# Designing a minibinder against shikimate kinase

The target was shikimate kinase, a bacterial enzyme that phosphorylates shikimate on the route to aromatic amino acids. The site spanned several helices and neighbouring loops, with a mixture of nonpolar and charged side chains. The binder had 63 residues and faced this surface with two helices and the loop between them.

Target sequence: MNIVLIGYRGTGKSAVGRLLADRLDLDFYDADEIVEKRGGQSIQKMVAAKGWEFFRELEKDVIRELSGIDAAVIATGGGAVLDPENVRLLKHKGRLIWLDADAQTVIARMQADTNNEQRRPSLTGSEPADETGAVMATRAPFYREAADICVDTSGKSLDEIVDEICSKLAS

Starting binder sequence: SKEEEIAQLRKDIKFSKILKANSIKLIESGKIGEASKIELTNLVKQKESWIAYAKEKIKELQQ

All structures and binding outcomes here came from computation, not from experiment. Every substitution was in the binder, and each mutant was built on, and compared with, the best design so far.

## The helical faces

The first mutant combined K11A and K47R. Binder K11 had formed a salt bridge with target E145, and K47 had hydrogen-bonded to the backbone of target L82. Predicted affinity fell sharply, and the starting design was retained. The mutant could not be placed reliably on the target. The lost charge pair or the bulkier arginine might have been responsible, but the two were not separated.

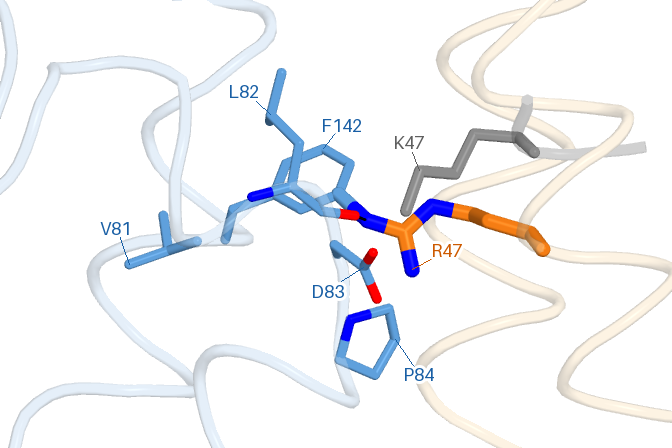
K47R near target L82, D83 and P84, with the old side chain gray, the new one orange and target residues blue. Dashes in these pictures mark polar contacts in a single prediction; the text goes by what most predictions agree on, which may be fewer bonds.

F15M replaced a ring in the first helix that lay against target P141, F142 and E145. The substitution was predicted to be beneficial, and the mutant became the best design so far. Methionine still reached P141 and F142, and its flexible chain may have fitted this largely nonpolar patch more comfortably than a rigid ring.

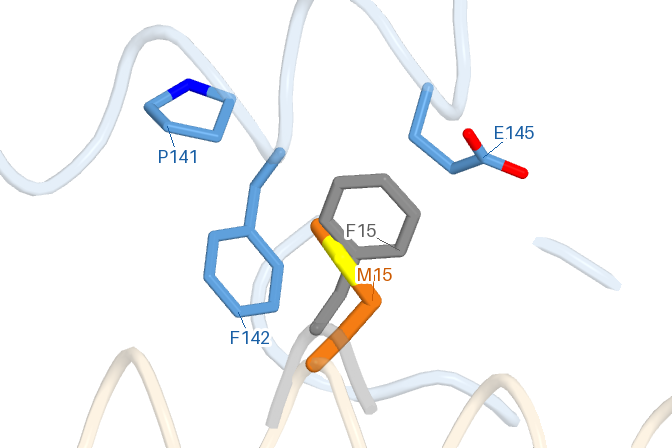
F15M beside target P141, F142 and E145.

In the second helix, I38L altered a residue that only grazed target W52. Predicted affinity was essentially unchanged, so isoleucine stayed. Leucine made fuller contact with W52, but that contact evidently added little.

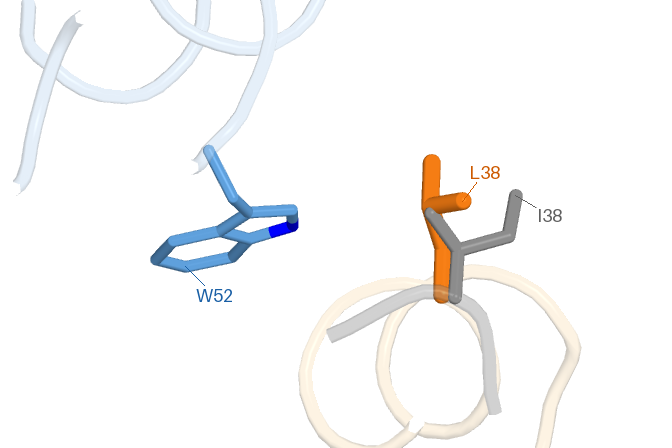
I38L beside target W52.

E39F changed a glutamate that rested against target W52 and formed salt bridges with target R56 and R139. This was expected to hurt binding badly and was discarded. No dependable model of the complex emerged. Phenylalanine could not offset the arginines' positive charge, a likely reason for the loss.

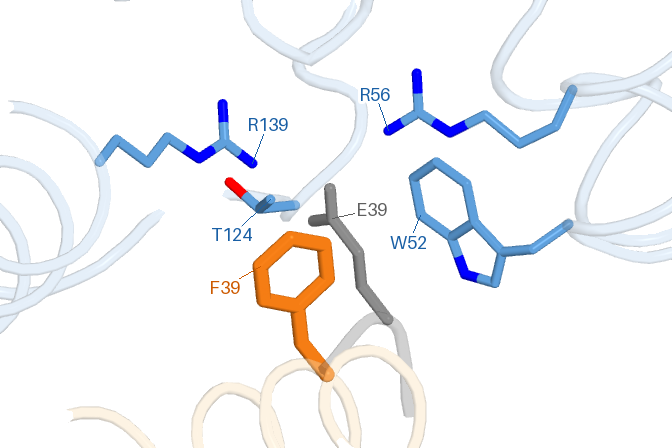
E39F among target W52, R56 and R139.

L43T and W50Y came together in the second helix, where the leucine had touched target L82 and the tryptophan had covered target P84. Predicted affinity rose, and both were carried forward. Y50 kept a ring against the proline, while T43 had no consistent partner. Elsewhere, binder S36 gained a hydrogen bond to target E127, and binder K45 lost a salt bridge with target E53. Smaller side chains may have let the helix settle better, though neither substitution could be credited alone.

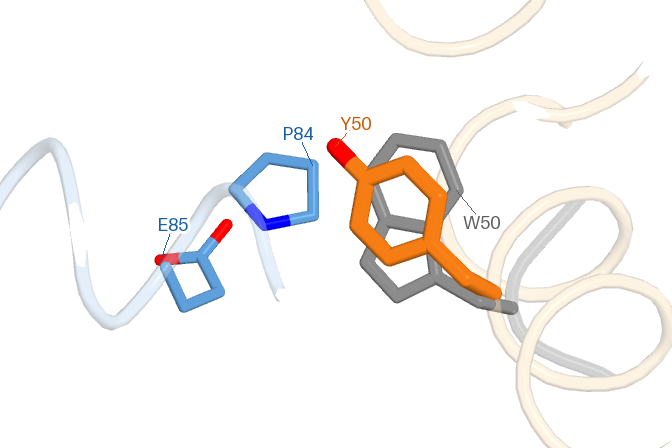
W50Y beside target P84 and E85.

The next mutant paired M15L with E39D. The methionine had touched target P141, F142 and E145, while the glutamate met target W52 and formed salt bridges with R9, R56 and R139. The pair was predicted to be strongly deleterious and was dropped. L15 preserved the methionine's contacts, but D39 retained only the bridge to R139. Aspartate's shorter reach was therefore the likelier cause, although it was not tested alone.

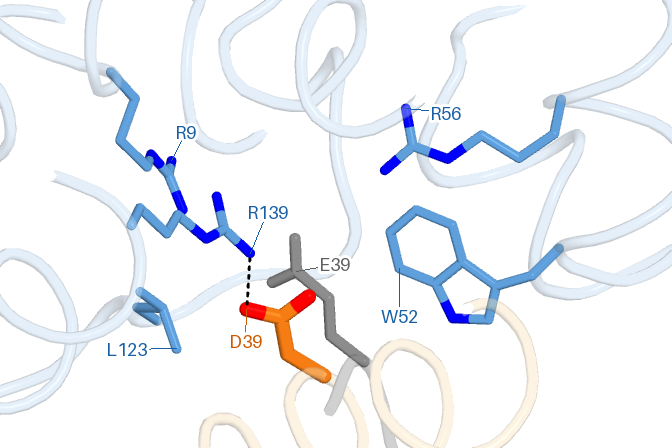
E39D among target R9, W52, R56 and R139.

## The connecting loop and the helices around it

I32S and N42I changed a loop isoleucine lying against target E131 and a second-helix asparagine lying against target W52. Together they brought a steep drop in predicted affinity, and neither was kept. The binder's position became uncertain, so the contacts could not show whether the smaller, polar loop residue or the branched, nonpolar helix residue was at fault.

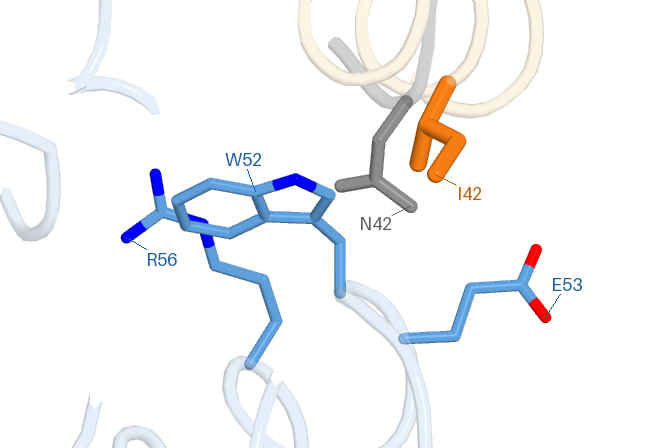
N42I near target W52, E53 and R56.

I32H changed that loop position alone, again at the contact with target E131. It was expected to hurt binding severely, and isoleucine remained. Histidine still touched E131 and even hydrogen-bonded to it, but binder S36 lost its bond to target E127 and binder E39 lost its bridge to target R56. Isoleucine's shape may have helped hold the loop and adjoining helix in place, a role the new hydrogen bond could not replace.

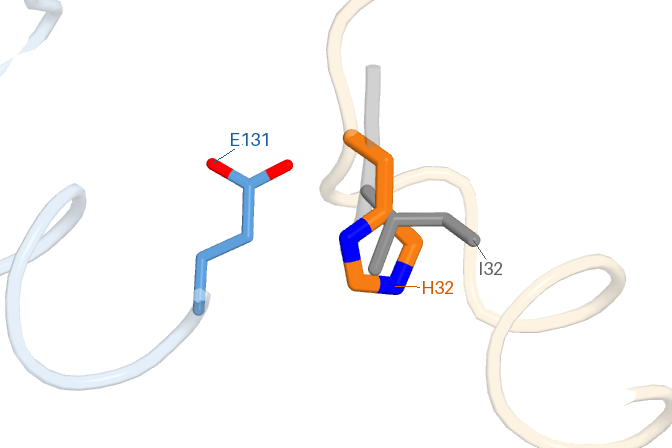
I32H beside target E131.

L19A shortened a first-helix leucine that sat among target L82, T138 and F142. Predicted affinity plunged, and the mutant was rejected. It had no trustworthy bound arrangement. Alanine probably left a gap in this mostly hydrophobic patch, suggesting that the leucine served as an anchor.

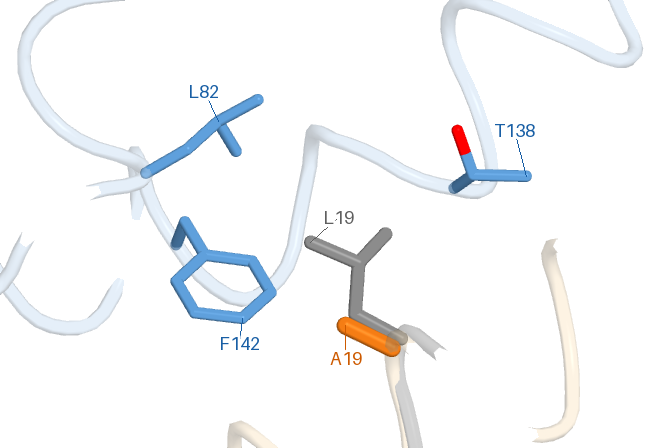
L19A among target L82, T138 and F142.

S16V was combined with I32M. The first-helix serine had only brushed target F142, and the loop isoleucine had rested on target E131. This combination was predicted to be highly deleterious and was set aside. Its placement on the target was unresolved. Every mutant lacking I32 had fared poorly, consistent with a need for that side chain's shape, but crowding by valine could also have contributed here.

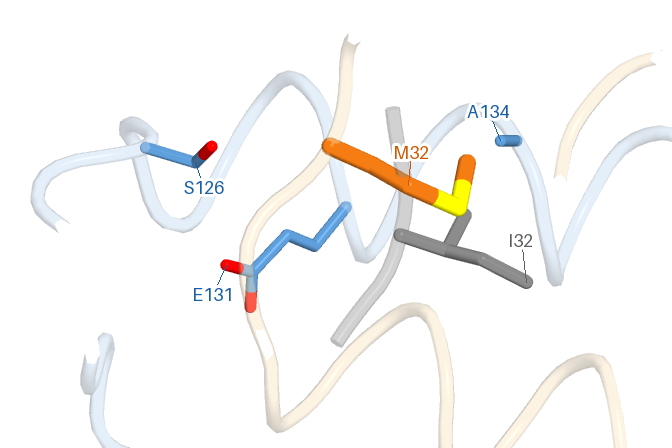
I32M near target S126, E131 and A134.

I38V trimmed the isoleucine at the fringe of target W52. The substitution was predicted to be neutral and was not adopted. Valine made the same faint contact, so the position appeared to accept branched nonpolar side chains of somewhat different sizes.

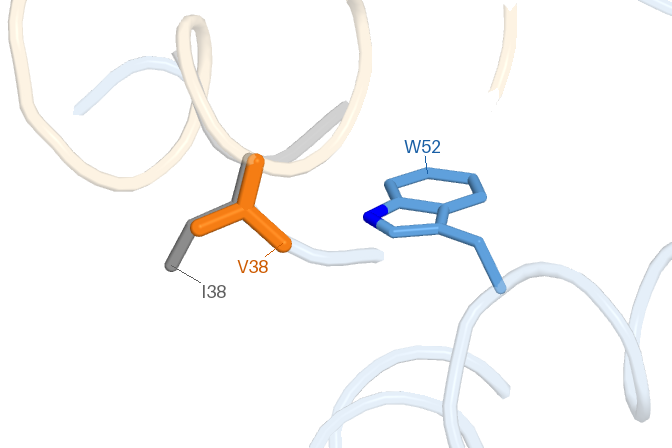
I38V beside target W52.

L26A shortened a first-helix leucine that lay across target A134 and V135. Predicted affinity fell, and leucine was retained. Alanine lost those contacts and only skimmed target T138. Binder S36 also lost its bond to target E127, and binder E39 its bridge to target R9. The leucine's bulk probably both covered nonpolar surface and steadied this end of the binder.

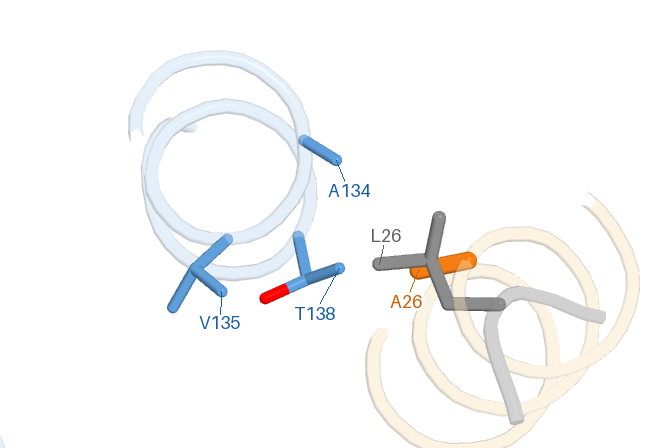
L26A near target A134, V135 and T138.

## The surface around target L82 and P84

D12E lengthened a first-helix acidic residue that touched target P84. It made no appreciable difference to predicted affinity, so aspartate stayed. Glutamate maintained the proline contact, which apparently tolerated either length. Binder K45 regained its bridge to target E53, while binder S36 lost its bond to target E127.

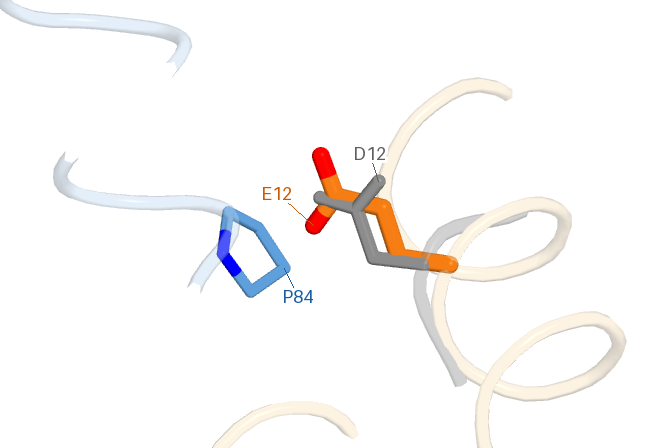
D12E beside target P84.

K47Q replaced the lysine that hydrogen-bonded to the backbone of target L82. It was expected to help binding, and the mutant became the best design so far. Glutamine preserved the bond without a positive charge. Binder E39 gained a hydrogen bond to target Y8, binder L40 met target V135, and binder Q46 bonded to the backbone of target G79. The binder also gave up K11's packing against target E145, E39's against target W52, and S36's bond to target E127. A shorter, neutral donor may have allowed the second helix to seat more favorably.

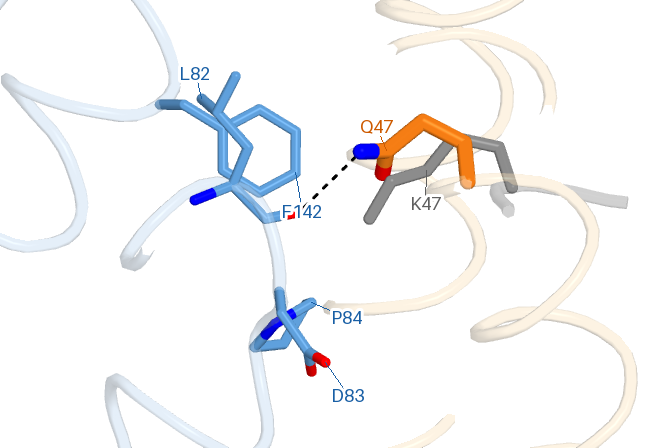
K47Q near target L82, D83, P84 and F142.

## The second helix and the target loops

I18Q and A35G were introduced together. The first-helix isoleucine had no regular partner on the target, whereas the alanine, near the start of the second helix, touched target L123. The pair raised predicted affinity, and both were kept. Q18 likewise made no lasting contact, but the G35 backbone hydrogen-bonded to target S122, and binder I38 now rested against that serine. Removing the methyl group plausibly let the target loop approach, although a contribution from Q18 could not be excluded.

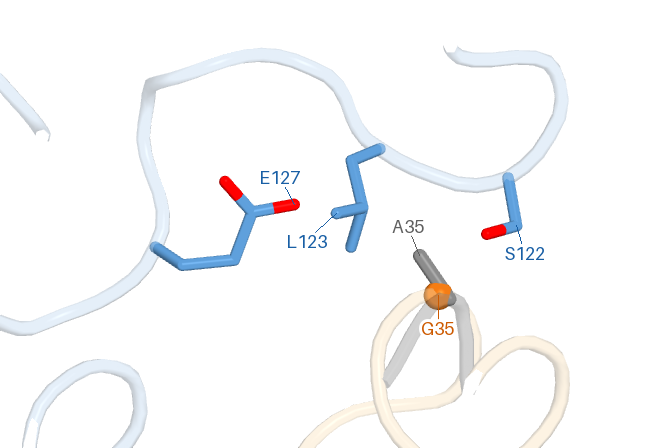
A35G beside target S122, L123 and E127.

L40V and Y53N shrank two second-helix residues, a leucine touching target V135 and a tyrosine just reaching target E85. Predicted affinity held level, and neither was carried forward. V40 still met V135, N53 had no consistent contact, and binder T43 gained a hydrogen bond to target R139. The changes may have been minor individually or may have offset each other.

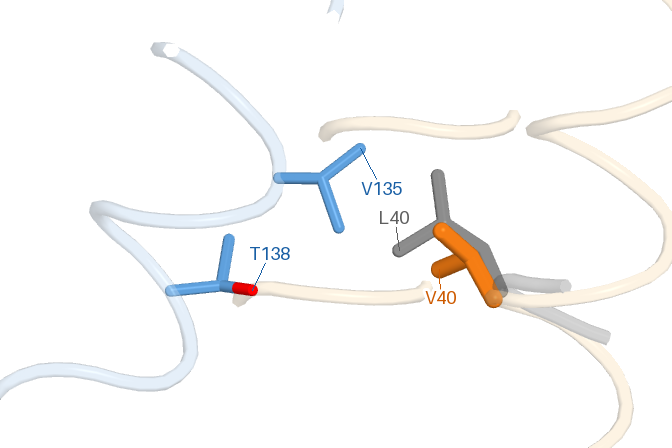
L40V near target V135 and T138.

I38G removed the side chain that now lay against target S122. This was predicted to be deleterious, so isoleucine was kept. Glycine only grazed target W52. The binder lost G35's bond to target S122, S36's packing against target E131 and E39's bond to target Y8, while K11, M15 and E39 regained earlier contacts with target E145, P141 and W52, respectively. Since leucine and valine had been tolerated in earlier backgrounds, the position probably needed some nonpolar bulk, or a residue less flexible than glycine.

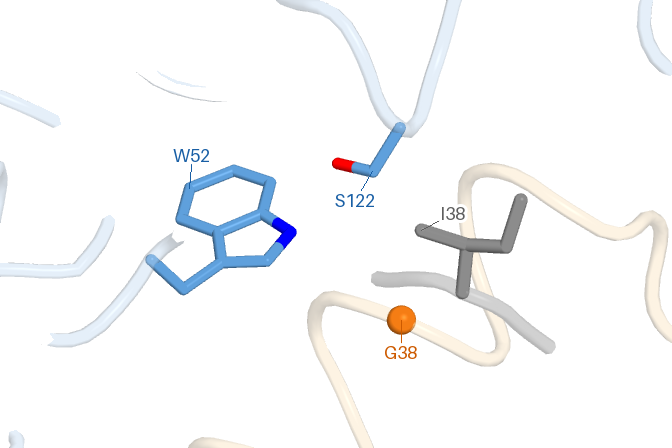
I38G near target W52 and S122.

E39Y was paired with Q46T. The glutamate had touched and hydrogen-bonded to target Y8 and formed salt bridges with target R9 and R139. The glutamine had lain against target R56 and L82 and bonded to the G79 backbone. The mutant was expected to hurt binding greatly and was abandoned. Y39 touched target W52, L123, V135 and R139 and hydrogen-bonded to R139, but the salt bridges were gone. T46 scarcely reached target R56. Binder M15 gained contact with target P141, and binder L26 lost target V135. The added packing apparently could not replace the lost polar interactions, though the two substitutions' shares were unknown.

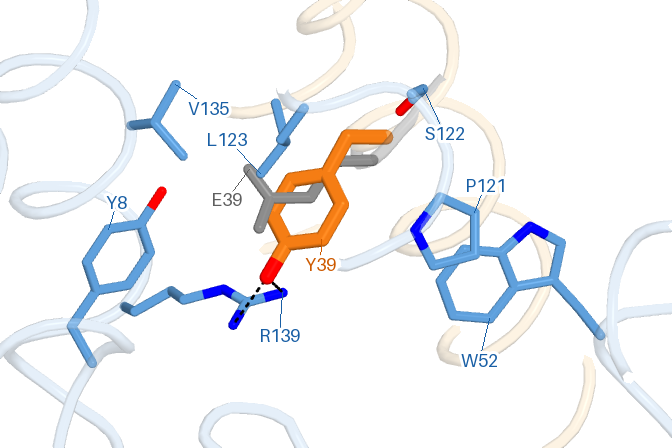
E39Y among target Y8, W52, L123, V135 and R139.

S49D placed a charge at a second-helix position with no persistent target contact. The predicted effect was neutral, and serine stayed. Aspartate found no steady partner either, which probably explained the indifference.

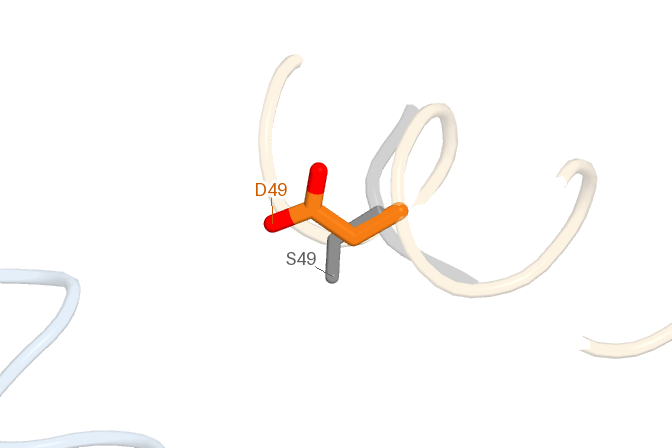
S49D, with no target residue close enough to be drawn.

## The whole interface

The best design overall carried F15M, I18Q, A35G, L43T, K47Q and W50Y. Its predicted binding was far better than that of the starting design, and its interface was modelled with confidence.

Final binder sequence: SKEEEIAQLRKDIKMSKQLKANSIKLIESGKIGEGSKIELTNTVKQQESYIAYAKEKIKELQQ

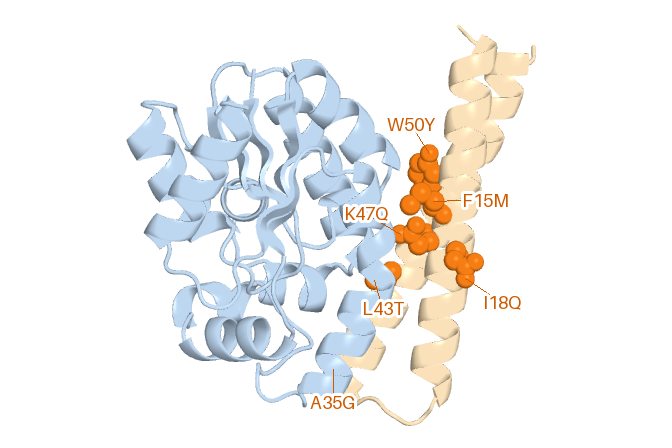
The final complex, with the target pale blue, the binder pale orange and side chains that differ from the start shown as orange spheres.

Along the first helix, the predictions favored substantial nonpolar side chains: binder L19 among target L82, T138 and F142, L26 over target A134 and V135, and methionine rather than phenylalanine at position 15, beside target F142. Binder K11 paired with target E145, though its importance was never isolated. In the loop, isoleucine was the preferred residue at position 32, against target E131.

Along the second helix, the predictions favored glutamate at position 39, with the charge and reach to engage target R9 and R139, and glutamine at position 47 to bond to the target L82 backbone. Binder Q46 bonded to the target G79 backbone, Y50 covered target P84, and G35 lay close to target S122, but these positions were only changed alongside others. Position 38 accepted isoleucine, leucine or valine, and positions 12 and 49 tolerated the acidic replacements tried.

The predictions argued against alanine at binder positions 19 and 26, glycine at 38, and histidine at 32. Every mutant that placed an aromatic ring or a shorter acid at position 39 also had much lower predicted affinity, even one whose new side chain packed widely against the target.